The target is an ester cyclase from Mycobacteriaceae.

Target sequence: MASTRAELEDLYRRYLNACNDHDIDRMSTFYSGAIRVNDSPMPPGAVAEQFAPIFAAFPDWRWEVRGLAIDGDLISLRFEVGGTHLGTFAGVPGTNRRVSIPEFTIYRVEDQLFADVWDLSDMTSLLAQISH

Starting binder sequence: NKRLYDLLEKVLSFDGNHGKAAKVQTEYMTFYNESDDDEIKAKILEIVRIGIEKKMFPMNVVTAEFFFKRAKERTKSEKLKKMFDDLIELLNQ

Predicted starting complex, target first:
Amino acid sequence: MASTRAELEDLYRRYLNACNDHDIDRMSTFYSGAIRVNDSPMPPGAVAEQFAPIFAAFPDWRWEVRGLAIDGDLISLRFEVGGTHLGTFAGVPGTNRRVSIPEFTIYRVEDQLFADVWDLSDMTSLLAQISH
Amino acid sequence: NKRLYDLLEKVLSFDGNHGKAAKVQTEYMTFYNESDDDEIKAKILEIVRIGIEKKMFPMNVVTAEFFFKRAKERTKSEKLKKMFDDLIELLNQ
């Protein structure tokens, strides 16, 4: 049965809270066992664990929603994401610099779980911001 | 060197779990930067090559390429510079 717009908004709000709490275990509960990330199959635990280096390096890493659109089973997000560079990231020790980059994500929802995630963040800009 | 052996074991035992592999990527970058010995650094990079050949590390290659280019600029070792060039080429295959 297809989710209503209100149900998708509630699902996304709960997921975003898990992300901003850096709760990798709770994030994993939102992913389908058959989830694909940028068209590649991935175990749900592996999806969430990929955030561990970011959370370790930026303990205050935060997704701020700048745009949200829901159409059918798709949730589209435009984010401002960032934090304070306190731990080692990509071999660069913490610089105490604030960083901020755009990120765009599209989720396809099936049975109240994320079945596809298409994600693009400006990682080149992040790396430039911590290299100065 | 126990740390070298431990890193190699993690790379050789890779089972398709790319979440675990992201931690190993952070580990090899840290280990490289903490080493003062160019021979240890070279051995780390040999292990890293094996992991890249296995498609072990995150599919987004931007952070690895950034690390290799930056580390290449900072070393005076011509051997390590060449190893970094080879790794960057391999990443982009």

All structures and outcomes here are computational predictions, judged at the binding interface rather than measured.

The first mutant carries the binder substitutions G19A, F66L and F67R, and the prediction is a large setback. G19 sits in a loop grazing the target's A46, E49 and Q50. In helix 4, F66 rests against target A90, V92, L127 and S131, and F67 against G91. The mutant cannot be placed reliably on the target. Losing both aromatic rings is a plausible cause, though the substitutions are not separated.

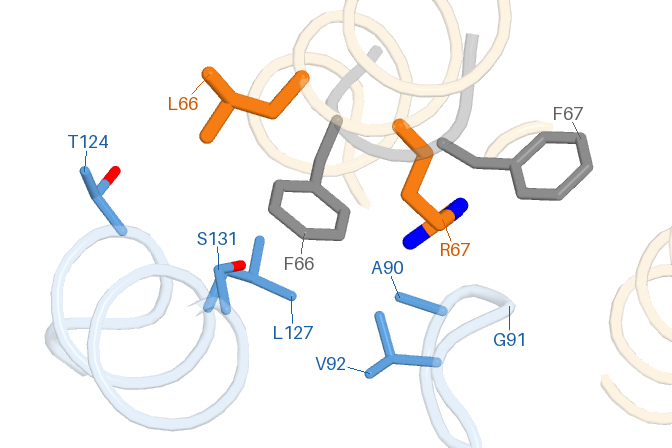
F66L and F67R overlaid on the parent pose near target A90, G91, V92 and L127, with old side chains gray, new ones orange and target residues blue. In every panel, a dashed line is a polar contact in that particular model; the discussion ignores those that don't recur across predictions.

The K23Y, M29S and V62A mutant is predicted to be far less able to bind. In the parent sequence, K23 in helix 2 forms a salt bridge with target E49, M29 meets A90, and V62 in helix 4 meets M123. Removing a charge and shrinking two hydrophobic side chains together leaves no dependable binding pose.

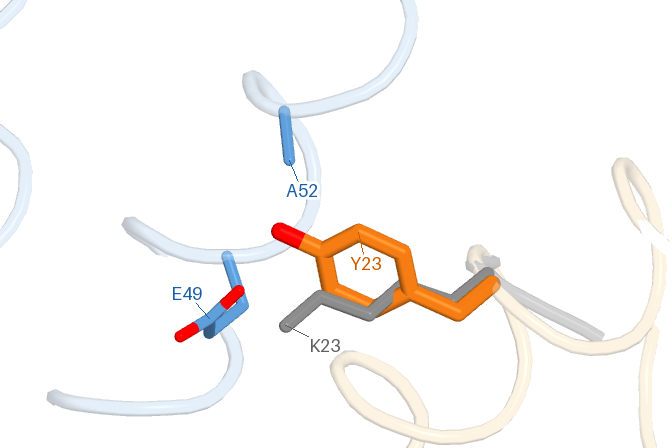
K23Y overlaid on the parent pose beside target E49 and A52.

What H18P produces is essentially unaltered predicted binding. The loop histidine only brushes target A46 and Q50, whereas proline settles against M42 and Q50. The closer contact brings no net gain, so the parent sequence stays.

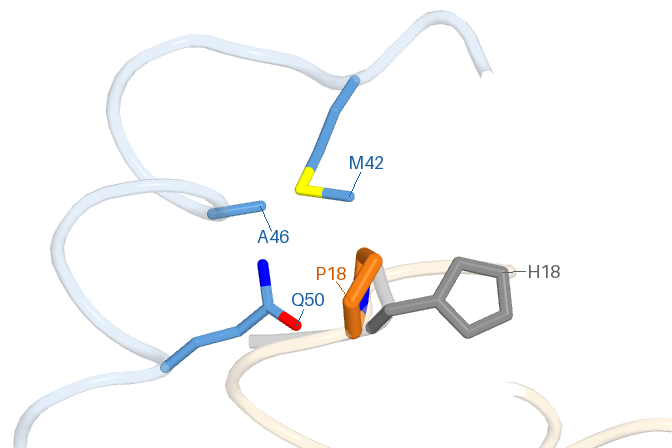
H18P with target M42, A46 and Q50.

A22L, T26L and F66I together are expected to make a much worse binder. In helix 2, A22 lies against target P53 and T26 skims it. The leucines add bulk there, while isoleucine replaces the ring at 66. No convincing pose emerges, and either crowding or the lost ring could be responsible.

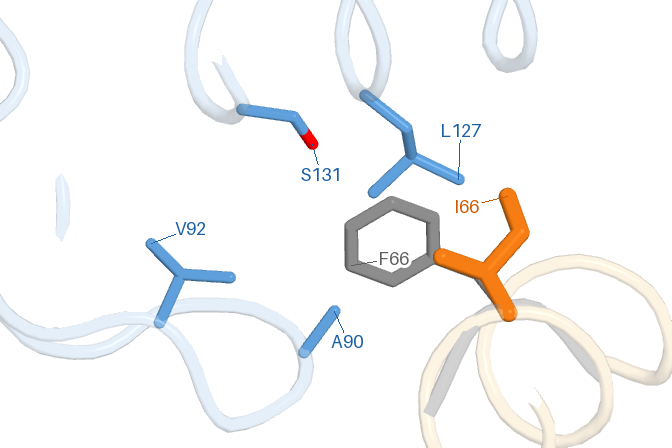
F66I overlaid on the parent pose among target A90, V92, L127 and S131.

Should M59R be made, predicted recognition of the target improves. The loop methionine has no consistent target contact, while arginine just reaches target N38. A long side chain with a hydrogen-bonding tip may suit this polar spot, although so light a contact explains little. The mutant becomes the parent sequence.

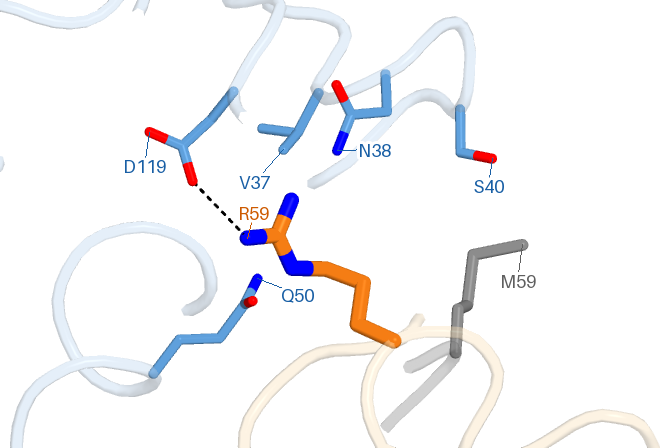
M59R near target N38, S40, Q50 and D119.

With H18P, now alongside R59, the binder's predicted hold loosens. Histidine grazes target A46, and proline again lies against M42. The contacts do not explain the loss, but a substitution that is neutral in one sequence evidently need not be in the next.

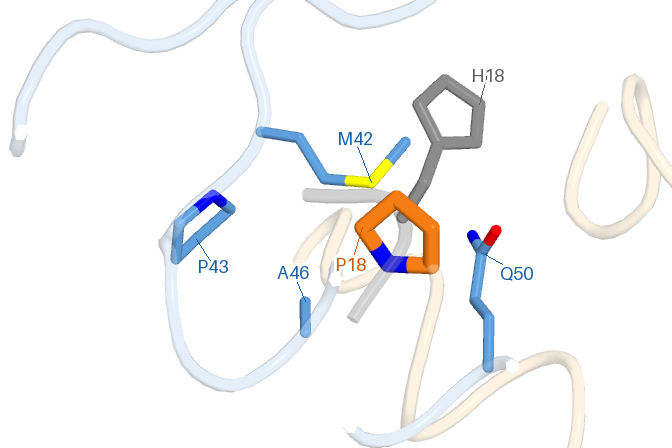
H18P with target M42, P43, A46 and Q50.

For F67S, the prediction is a large setback. F67 covers target G91, and with serine the binder has no reliable placement. Glycine leaves its backbone exposed, so a broad ring probably supplies a cover that small, polar serine cannot.

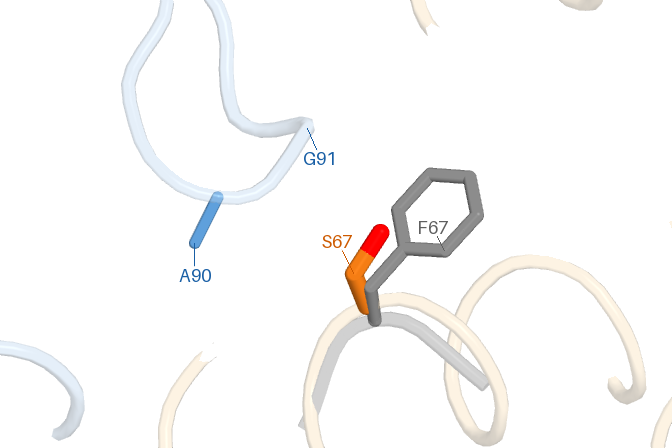
F67S beside target A90 and G91.

The F66M mutant is predicted to be far less able to bind. The phenylalanine spans target A90, V92, L127 and S131, and methionine yields no trustworthy pose. Since methionine is also hydrophobic, this patch seems to need the size and flat, rigid shape of the ring.

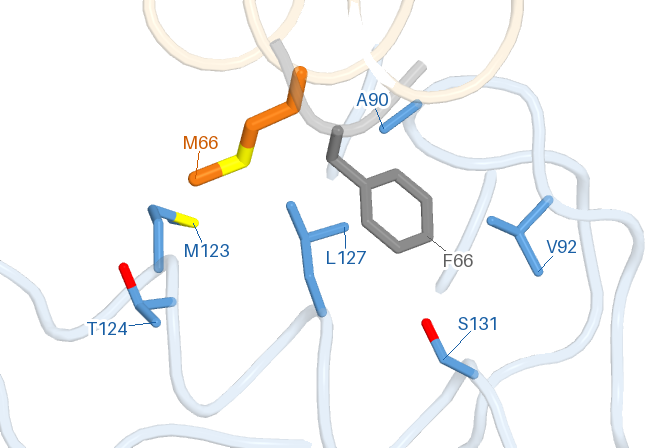
F66M among target A90, V92, L127 and S131.

What H18G, N60S and V62P produce is weaker predicted binding. Position 18 still only skims the target, and loop position 60 makes no lasting contact either way. P62 gives up valine's contact with target M123 and merely brushes T124 and L127. That lost packing is a likely contributor, though it is not isolated.

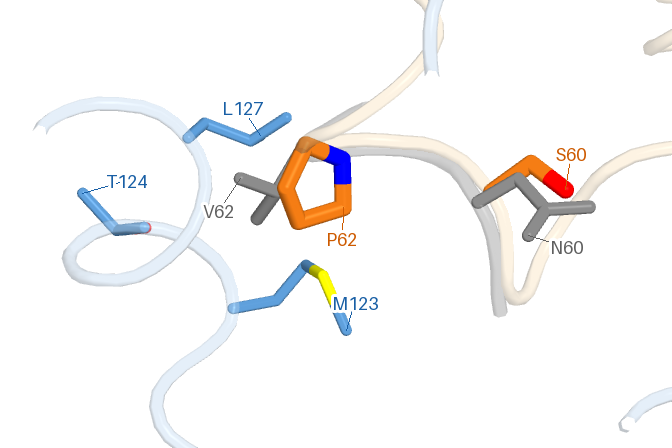
V62P and N60S near target M123, T124 and L127.

N33A, T63I and K69N together are expected to make a better binder. In helix 2, A33 trades asparagine's hydrogen bond to the backbone of target G91 for simple packing there. In helix 4, T63 meets target A90 in this parent, and I63 reaches M123 as well; position 69 stays out of contact. Isoleucine plausibly suits these nonpolar neighbours better than threonine, but the credit belongs to the set, and all three enter the parent sequence.

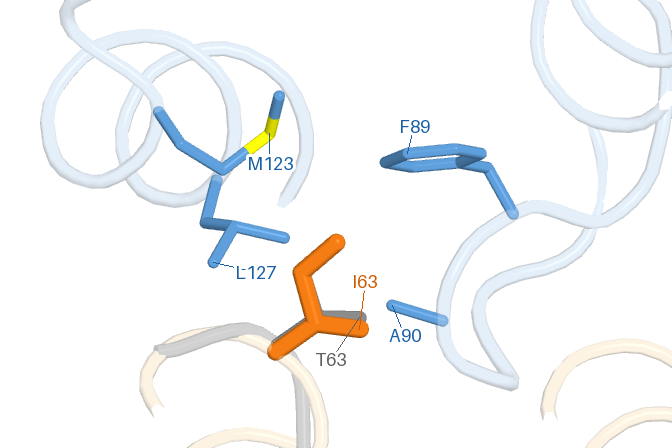
T63I among target F89, A90, M123 and L127.

Should V62Q, F66R and R70P be made, predicted recognition deteriorates sharply. V62 and F66 supply hydrophobic contacts, while R70 lies against target V92 and hydrogen-bonds to the G91 backbone. The mutant has no credible pose. It puts polar groups against a nonpolar surface, and proline may also disrupt helix 4.

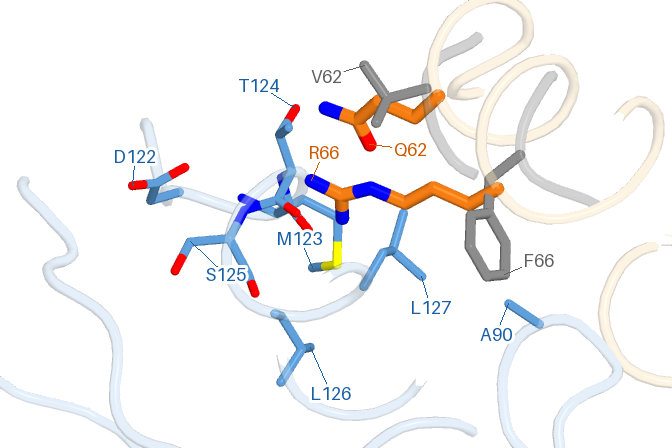
F66R and V62Q overlaid on the parent pose near target A90, M123, T124 and L127.

With T30Q and F66L, the predicted hold loosens greatly. T30 in helix 2 only grazes target T88, whereas F66 is nestled against A90, V92 and L127. The binder cannot be placed with confidence. Given the result for F66M alone, the missing ring is the likelier cause.

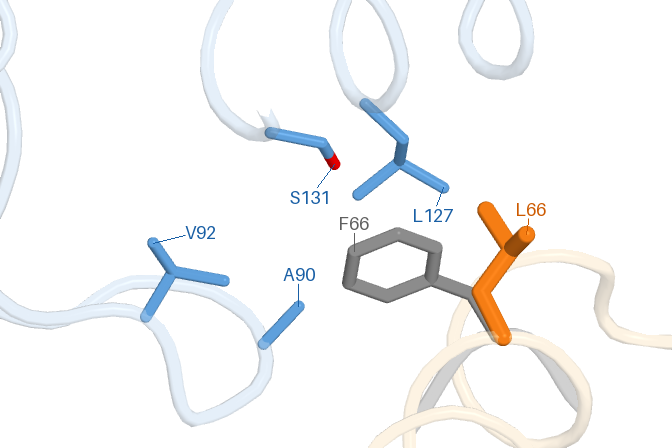
F66L overlaid on the parent pose among target A90, V92, L127 and S131.

For V62Y, I63L and F84L, the prediction is a large setback. Y62 loses valine's contact with target M123, and L63 keeps M123 but exchanges A90 for L127. Position 84, in helix 5, contacts the target in neither form. Tyrosine may be too bulky here, though shifted packing at 63 or an effect on the binder's fold could also matter.

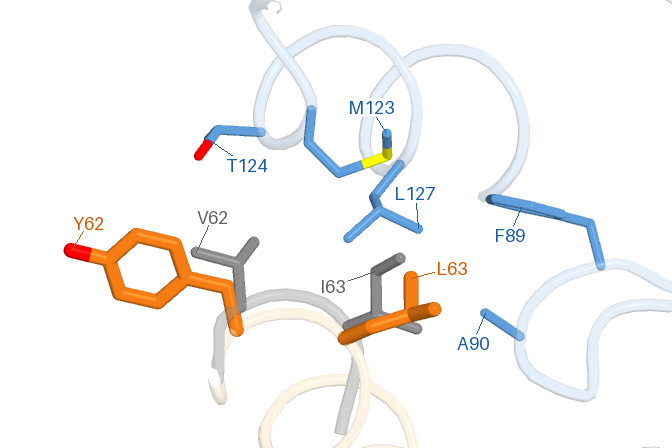
I63L and V62Y near target A90, M123 and L127.

The F66V mutant is predicted to be far less able to bind. No dependable pose remains, presumably because valine is too short to bridge target A90, V92 and L127. Like methionine, it suggests that hydrophobicity alone cannot replace the ring.

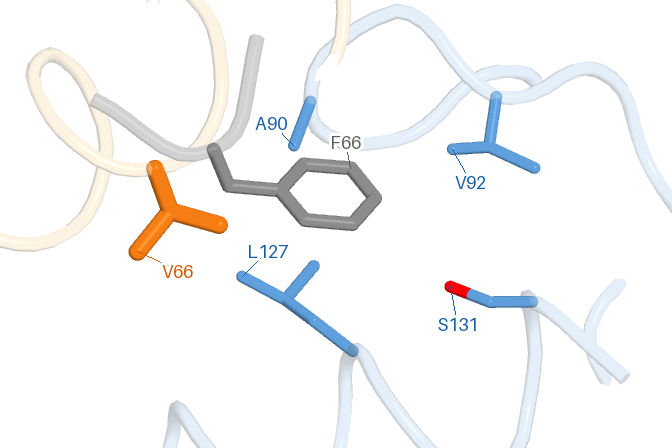
F66V among target A90, V92, L127 and S131.

What T26D produces is tighter predicted binding. In this parent, threonine already lies against target P53, and aspartate does the same, so the contacts do not explain the gain. A short, negatively charged side chain may suit the local surroundings. D26 joins the parent sequence.

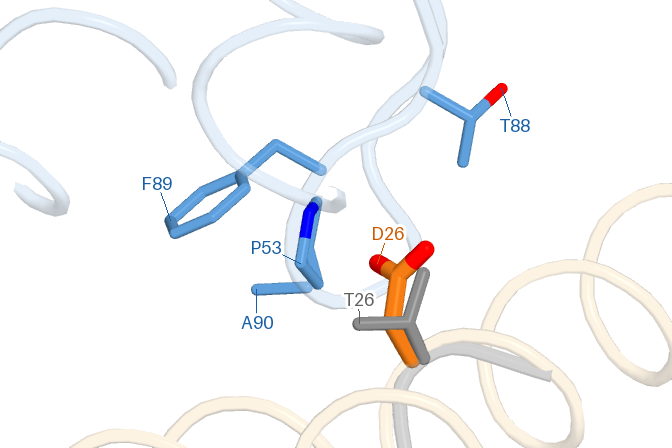
T26D near target P53, T88, F89 and A90.

M29S and A33E together are expected to make a much worse binder. S29 only brushes target A90 and G91, where methionine sat firmly against A90. E33 keeps the contact with G91, and the binder's R70 gains a hydrogen bond to that residue's backbone. The bond apparently cannot offset the lost hydrophobic cover, the added charge, or both.

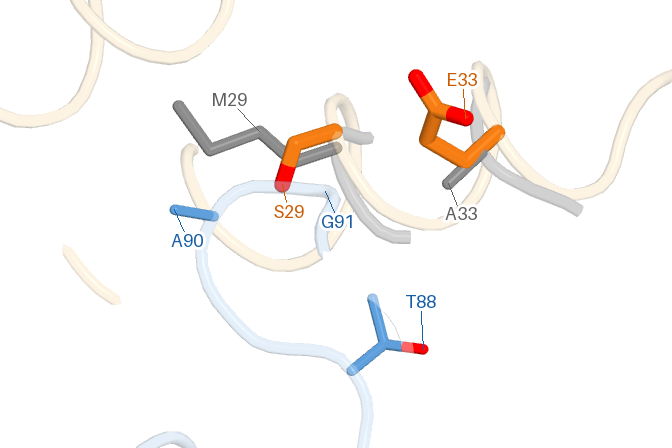
M29S and A33E beside target T88, A90 and G91.

Should I63E, K76D and N92K be made, predicted recognition deteriorates. E63 retains target A90 but loses M123, while the binder's loop position 76 and helix 5 position 92 stay clear of the target. A carboxylate among nonpolar neighbours is the most direct explanation, though the other charge changes may contribute.

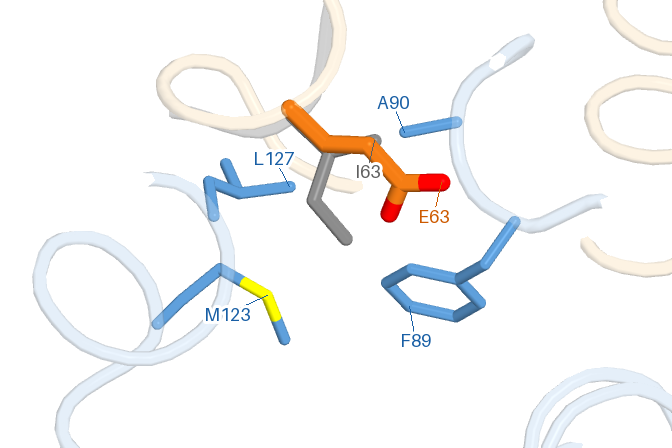
I63E among target F89, A90, M123 and L127.

With Y5D and K23I, the predicted hold tightens. Position 5, in helix 1, has no regular target contact before or after. I23 gives up the salt bridge to target E49 and instead lies against both E49 and P53. Exposed salt bridges often contribute little, so nonpolar packing may be the better trade, although K23I is not tested alone. Both substitutions enter the parent sequence.

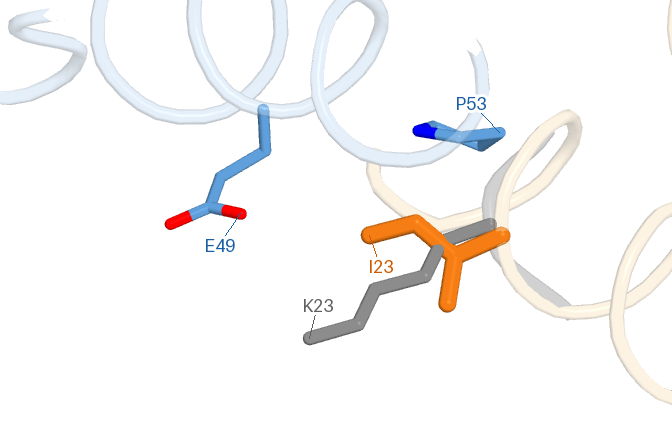
K23I beside target E49 and P53.

For D26K, the prediction is a large setback. Lysine still meets target P53, but elsewhere the binder's V62 loses its contact with M123. The longer, positive side chain may shift how the binder sits, consistent with aspartate being preferred over threonine. D26 stays.

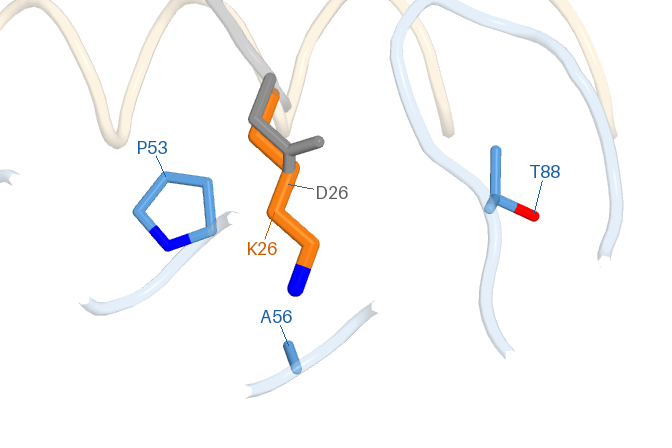
D26K near target P53, A56 and T88.

The best design overall carries Y5D, K23I, T26D, N33A, M59R, T63I and K69N. It is predicted to bind far better than the starting binder, with a confidently modelled interface.

Final binder sequence: NKRLDDLLEKVLSFDGNHGKAAIVQDEYMTFYAESDDDEIKAKILEIVRIGIEKKMFPRNVVIAEFFFNRAKERTKSEKLKKMFDDLIELLNQ

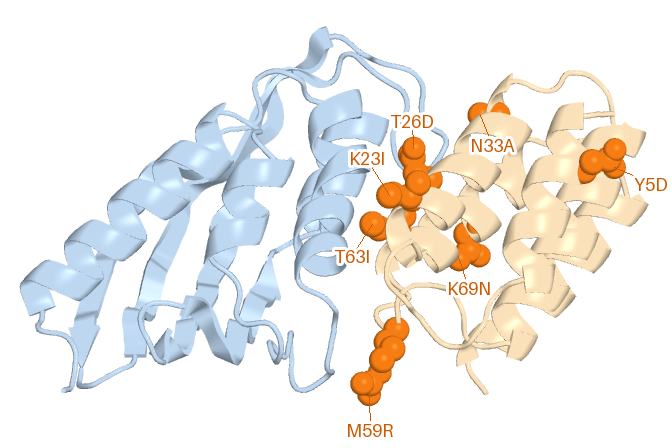
The whole final complex, with the target pale blue, the binder pale orange and side chains that differ from the start as orange spheres.

Against this target, the predictions favor a hydrophobic face on binder helix 4. The clearest requirements are F66, against target A90, V92, L127 and S131, and F67, over G91. Beside them, compact, branched V62 and I63 meet target M123, I63 also reaches A90, and R70 lies against V92.

On helix 2, the predictions favor I23 against target E49 and P53, short, acidic D26 at P53, M29 at A90 and small A33 at G91, with T30 meeting T88. Apart from D26, these preferences rest on combined substitutions. Polar contacts complete the modelled interface: binder G19 and A22 form backbone hydrogen bonds to target Q50, and the favored arginine at 59 hydrogen-bonds to S40.

The predictions argue most directly against removing the ring at binder position 66 or 67, placing lysine at 26, or combining P18 with R59. Less certainly, they discourage serine at 29, glutamate at 33 or 63, and replacing the valine at 62.